User: The target is a bacterial four helix bundle protein.

Target sequence: MDLVEMVYRLTEELPASERWGLTSQMRKAAVSVPSNIAEGYGRKATGEYRHHLSIGRASLLELETQVILSQRLGYFRQGEVDAVLNQVQDISKMLSSLVSKLR

Starting minibinder: DDDDDDDDEENEEEIEKFFDKMLKMTKRAIKIILKEEKDKKVRKLLRAALKYHEKGDYKEAIKLVKKALQ

Folding the sequences together gives this model.
């Protein structure tokens, strides 16, 4: 199960009052991560590549923040968010590795 | 020659695997959204995005995904 599928399943547990708040925001952030990274790779020419990777990293941080906030608001148990946060960390490590190789 | 290129080849392969993973994740996202989305305009954009993605036109597919989600 990848990051997007995990986020969609996780946000199904949010109350209907969050449909246009946390649910919408978390789902958009989760989709933006792979989309911006994939777009950046197609633009390997120098600064545009790094720019799109930085947008993908920003989306990843936004998603992480929203997951943590949702947990602190009492919507999720600790174990329910661990898989999503581990995926966030894995993608973050790959982004850092990619950026260091691009120099 | 292979020894000299091994590090460069492995770095390029790692980058391509990461990119392929992101493309696969984008495709899966389109399918997940389509299962639950009821807005016909959004669904039309996402079905077109999936078609472009399956043809390998990833730039157009991502553009349509972004439009569908705005």
């Amino acid at each position: 199960m990848d990051l997007v599928e995990m986020v969609y399943r996780l946000t199904e547990e949010l109350p209907a009052s969050e449909r246009w708040g946390l649910t919408s925001q978390m789902r958009k952030a989760a989709v933006s991560v792979p989309s911006n990274i994939a777009e950046g790779y197609g633009r390997k020419a120098t600064g545009e590549y790094r720019h799109h990777l930085s947008i993908g990293r920003a989306s990843l941080l936004e998603l992480e923040t929203q997951v943590i906030l949702s947990q602190r608001l009492g919507y999720f148990r600790q174990g329910e968010v661990d898989a999503v946060l581990n995926q966030v960390q894995d993608i973050s490590k790959m982004l850092s590795s990619l950026v260091s190789k691009l120099r | 020659d292979d020894d000299d290129d091994d590090d460069d080849e492995e770095n390029e392969e790692e980058i391509e695997k990461f990119f392929d993973k992101m493309l696969k994740m984008t495709k899966r996202a389109i399918k997940i959204i389509l299962k639950e989305e009821k807005d016909k305009k959004v669904r039309k954009l996402l079905r077109a995005a999936l078609k472009y993605h399956e043809k390998g036109d990833y730039k157009e597919a991502i553009k349509l995904v972004k439009k569908a989600l705005q």

All structures and binding outcomes here are computed, not measured.

In the first trial, is the variant with Glu12Asp, Glu14Arg, Phe18Tyr and Glu36Arg predicted to be the better binder?

Advisor: No, predicted far worse, with no reliable bound structure. In the binder's first helix, Phe18 originally sits among target Ile37, Ile91, Met94, Leu95 and Leu98. Burying a hydroxyl there may be costly, and Arg36 would replace a salt bridge to target Arg27 with like charges. Neither effect is isolated.

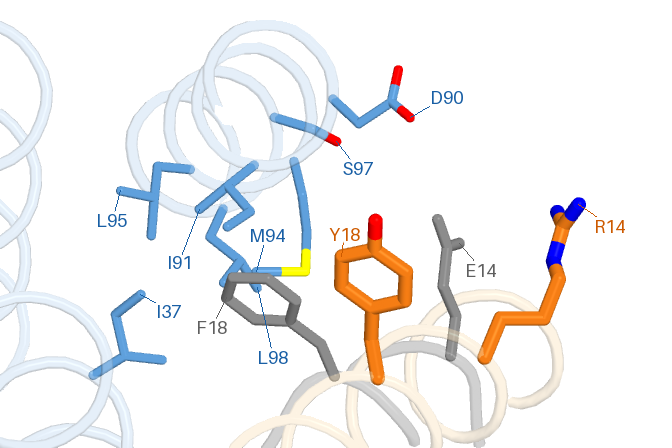
Phe18Tyr and Glu14Arg near target Ile37, Met94 and Leu98, with old side chains gray, new ones orange and target residues blue. The close-ups each come from a single predicted structure, whose polar contacts are dashed; the text counts only contacts that most of the models share.

User: Do Glu16Asp and Met25Asp weaken or strengthen the starting design's grip?

Advisor: They greatly weaken the predicted grip, leaving the binder's placement uncertain. Glu16 only grazes target Tyr41, but Met25 nestles against target Asp2, Leu3, Val4 and Pro34. A carboxylate probably suits that greasy patch and its acidic neighbour poorly.

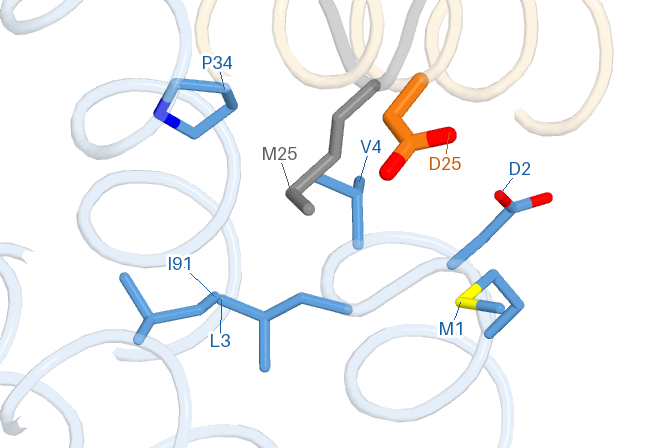
Met25Asp beside target Asp2, Leu3, Val4 and Pro34.

User: Is binding worse or better with Asp1Ser?

Advisor: Better, as predicted, so this becomes the working design. Neither residue at the binder's tip keeps hold of the target. Binder Glu16 now leans on target Tyr41, but the contacts offer no direct explanation.

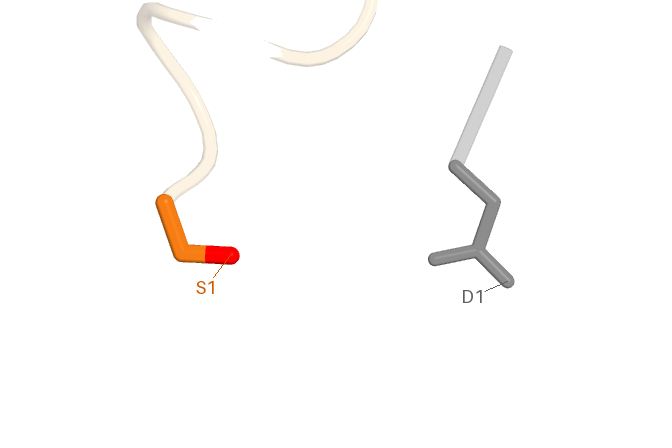
Asp1Ser, with the old binder overlaid on the new pose and no target residue nearby.

User: Do Lys24Arg and Val65Phe make this a better binder?

Advisor: Yes, they are predicted to, and both are kept. Position 24 has no lasting target contact either way. In the third helix, Val65 scarcely reaches target Val31 and Ser35, whereas phenylalanine rests on both, plausibly filling a gap. Binder Ile33 and Leu69 ease off target Val31, and Glu16 off target Tyr41.

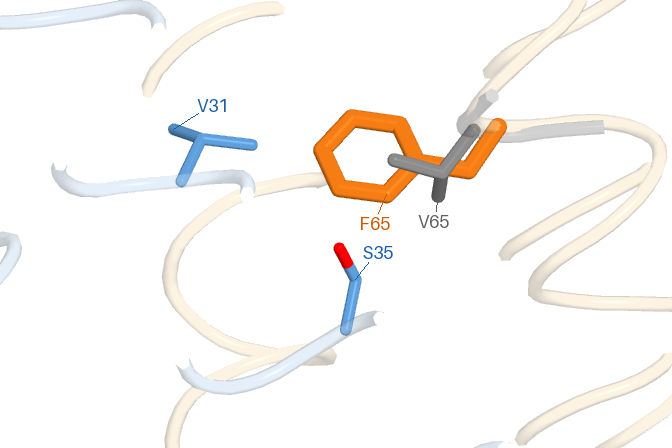
Val65Phe beside target Val31 and Ser35.

User: If the binder carried Asn11Gln and Ile62Arg, would binding get stronger?

Advisor: No, it is expected to weaken. Gln11 loses asparagine's hydrogen bond to target Lys101. Arg62 gives up isoleucine's contact with target Ala38 and bonds to target Ser35, Asn36 and Glu39, while binder Lys66 loses its bonds to the latter two. Arginine may simply be taking its neighbour's partners.

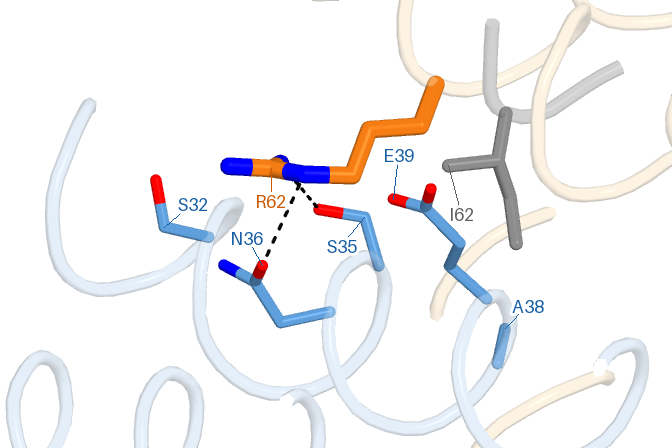
Ile62Arg near target Ser35, Asn36, Ala38 and Glu39.

User: In which direction do Glu12Tyr and Leu23Val push binding?

Advisor: Downward, in the prediction. Tyr12 loses a faint contact with target Lys44, the shorter Val23 draws back from target Ala38, and binder Asn11 loses its hydrogen bond to target Lys101. These small losses may add up.

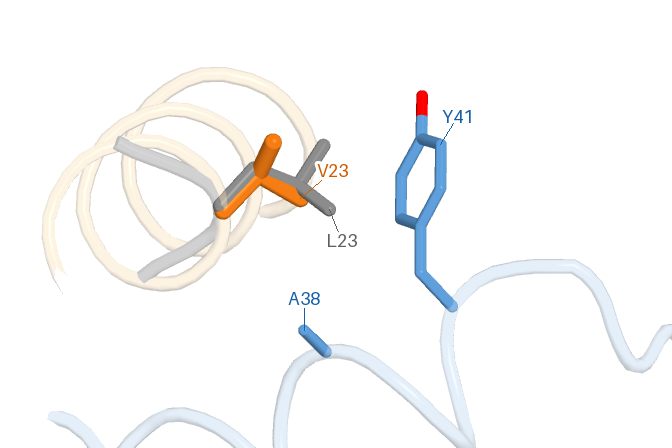
Leu23Val near target Ala38 and Tyr41.

User: Is the variant with Glu12Gln, Glu14Lys, Ile62Leu and Phe65Asn predicted to bind better?

Advisor: No, predicted far worse. Small, polar Asn65 surrenders the ring's packing against target Val31 and Ser35, Leu62 loses target Ala38, and Lys14 only skims target Met94. Reduced nonpolar contact probably outweighs binder Lys59's new contacts with target Glu39 and Arg43.

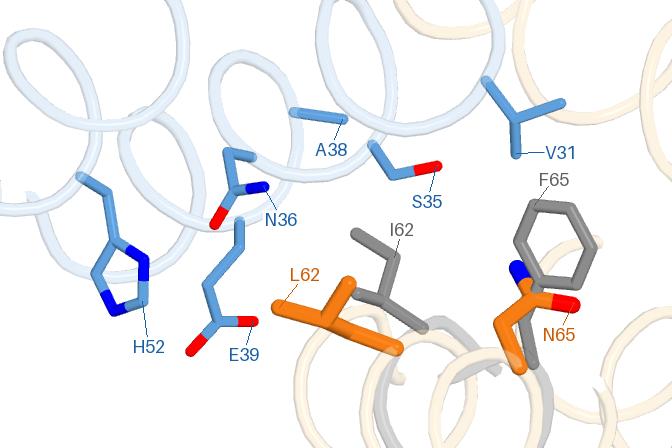
Ile62Leu and Phe65Asn near target Val31, Ser35, Ala38 and Glu39.

User: Does Met22Tyr weaken or strengthen the grip?

Advisor: It sharply weakens the predicted grip, and no credible complex emerges. Binder Met22 lies against target Pro34, Ile37 and Ala38. That space likely accepts a flexible chain but not a rigid, hydroxyl-tipped ring.

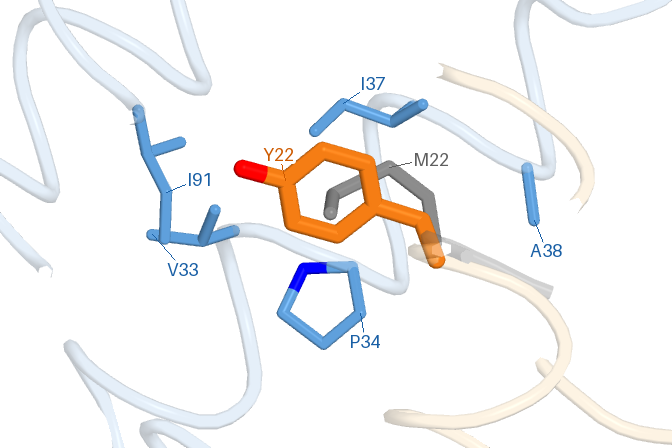
Met22Tyr beside target Pro34, Ile37 and Ala38.

User: Is binding worse or better with Glu14Leu, Glu16Lys, Thr26Ile and Leu69Met?

Advisor: Better, by prediction, and all four join the working design. Thr26 hydrogen-bonds to the backbone of target Pro34 and Ser35, while isoleucine packs against them instead. Met69 settles on target Val31, which leucine hardly reaches. Leu14 loses contact with target Met94, and Lys16 just brushes target Tyr41. Packing at 26 and 69 may explain the gain, though neither is tested alone.

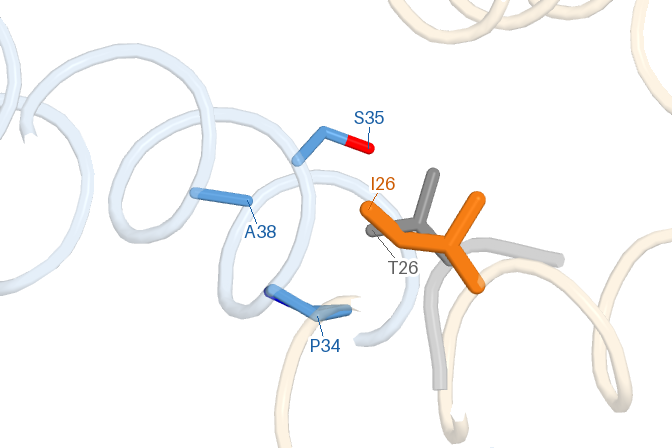
Thr26Ile beside target Pro34, Ser35 and Ala38.

User: Do Ile15Val, Leu23Pro, Ile33Lys and Glu36Tyr make a better binder?

Advisor: No, a far worse one as modelled, with no dependable placement. Proline probably disrupts the first helix. Lys33 also brings charge where isoleucine meets target Tyr8, Tyr36 cannot keep the salt bridge to target Arg27, and Val15 shortens a side chain touching target Tyr41 and Leu98.

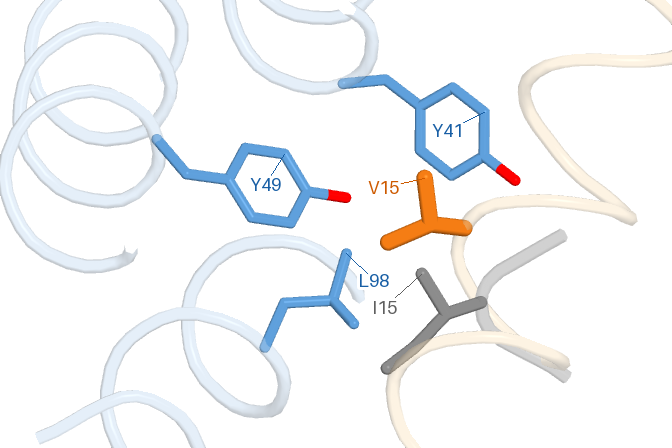
Ile15Val near target Tyr41, Tyr49 and Leu98.

User: With Glu36Leu and Lys66Thr, would binding get stronger?

Advisor: No, predicted binding weakens greatly. Leu36 finds target Tyr8 but forfeits the salt bridge to target Arg27. Short Thr66 loses lysine's bonds to target Asn36 and Glu39. The charge pairs appear valuable, though this trial cannot separate them.

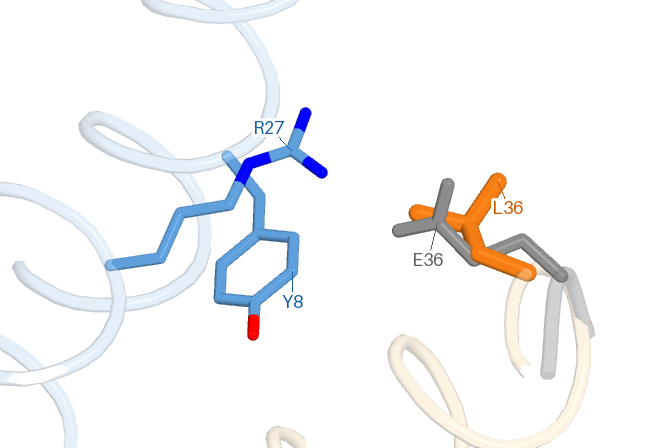
Glu36Leu near target Tyr8 and Arg27.

User: Which way do Glu12Asp, Met25Lys, Lys59Asn and Lys66Ala push binding?

Advisor: Steeply downward in the prediction, with no trustworthy bound structure. Ala66 cannot bond to target Asn36 and Glu39 as lysine does, and Lys25 brings charge toward target Leu3 and Val4. Both charges at 25 now accompany large losses, suggesting a nonpolar requirement, although other mutations come along each time.

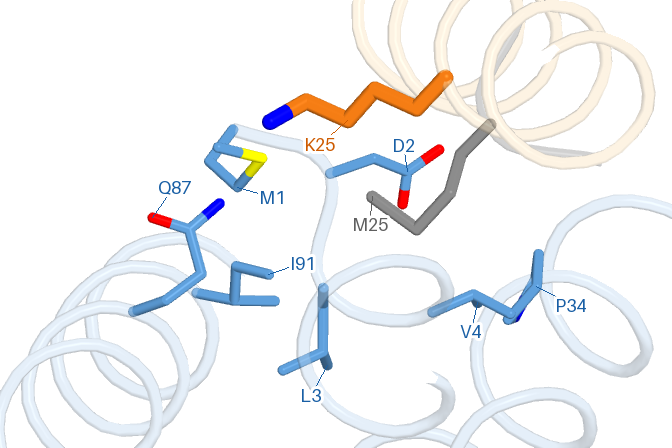
Met25Lys beside target Asp2, Leu3, Val4 and Pro34.

User: Is the Phe19His variant predicted to be the better binder?

Advisor: Yes, predicted better, and it is carried forward. Phe19 touches target Ile37, Ala38, Tyr41, Tyr49, Leu53 and Leu98, while the smaller, more polar histidine retains only Ala38 and Tyr41. The contacts do not explain the gain.

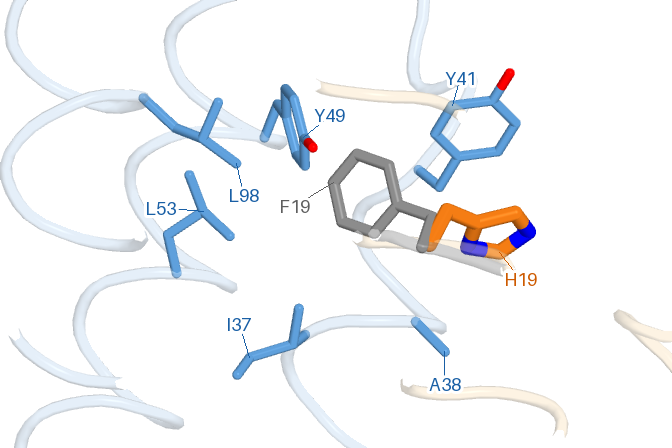
Phe19His near target Ile37, Ala38, Tyr41 and Tyr49.

User: Does Leu23Val alone weaken or strengthen the grip?

Advisor: Neither; the predicted grip is essentially unchanged, so Leu23 stays. In this working design, leucine already only grazes target Ala38, as valine does, so there is probably less to lose than in the earlier trial.

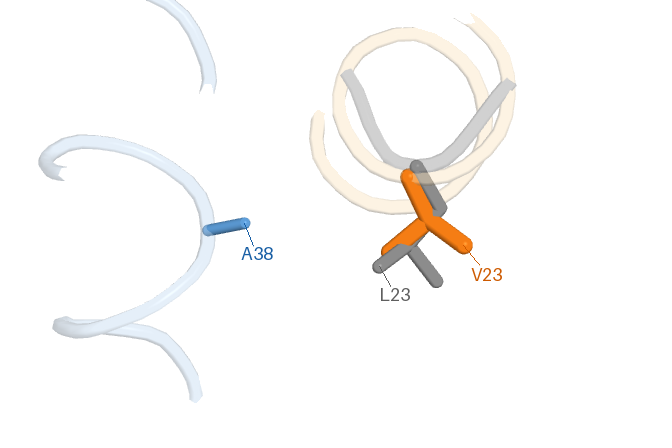
Leu23Val beside target Ala38.

User: Is binding worse or better with Asp3Gly, Asn11Thr, Glu12Gln and Ile15Ala?

Advisor: Predicted better, and all four are kept. Positions 3 and 12 have no stable target contact before or after. Thr11 still meets target Lys101, and Ala15 still meets target Tyr41, Tyr49 and Leu98. Binder Leu14 now reaches target Ser97 and Leu98, and binder Asp7 hydrogen-bonds to target Arg103's backbone. Less bulk may let this end settle closer.

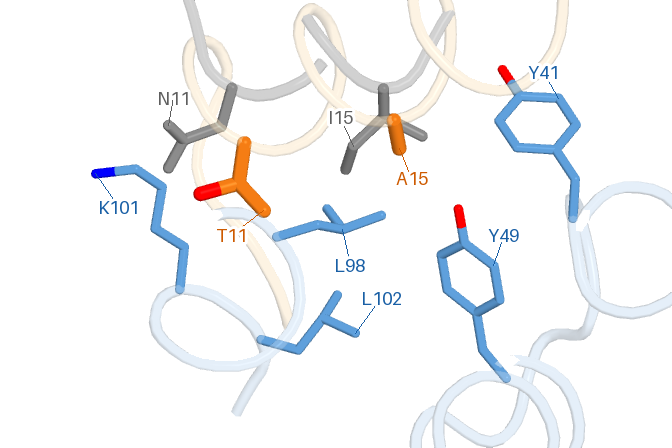
Ile15Ala and Asn11Thr near target Tyr41, Tyr49, Leu98 and Lys101.

User: Does Gln70Asn make this a better binder?

Advisor: No, it is predicted to be about the same, so Gln70 stays. This terminal residue's fleeting contact with target Lys28 disappears, as does binder Asp7's bond to target Arg103, suggesting neither matters much.

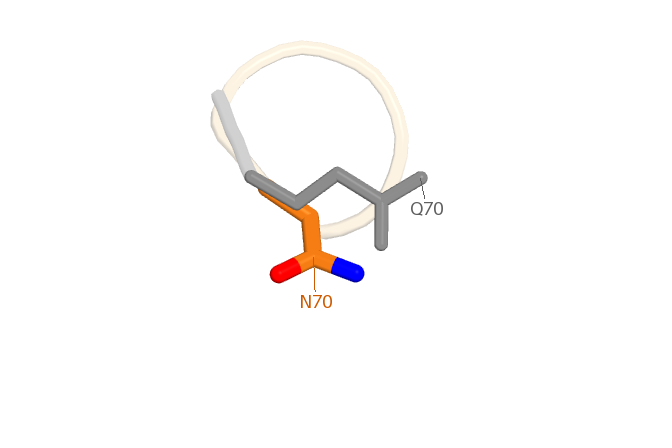
Gln70Asn, with no target residue nearby.

User: Which design comes out best, and what does this target want?

Advisor: The working design, predicted to bind far better than the start and with a confidently modelled interface, is: SDGDDDDDEETQELAKKFHDKMLRMIKRAIKIILKEEKDKKVRKLLRAALKYHEKGDYKEAIKLFKKAMQ

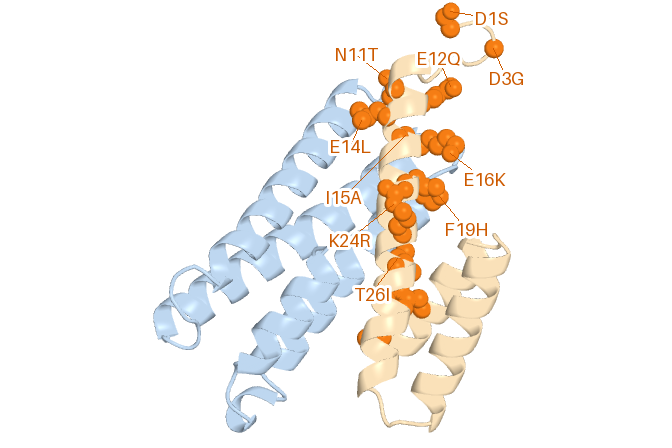
The final complex, with the target pale blue, the binder pale orange and side chains changed from the start as orange spheres.

The predictions favor a nonpolar stripe along the binder's first helix: Phe18 against target Ile37, Met94 and Leu98, flexible Met22 and branched Ile26 by target Pro34, and Met25 by target Leu3 and Val4. Near target Tyr41, the smaller Ala15 and His19 suffice.

On the third helix, they favor nonpolar Ile62 by target Ala38, with bulky Phe65 and Met69 covering target Val31. Complementary charges flank this packing: binder Glu36 with target Arg27, and binder Lys66 with target Glu39.

They argue against tyrosine at binder position 22 and, less certainly because mutations come grouped, tyrosine at 18, charge at 25, proline at 23, arginine at 62, a small polar residue at 65, and removing the flanking salt bridges.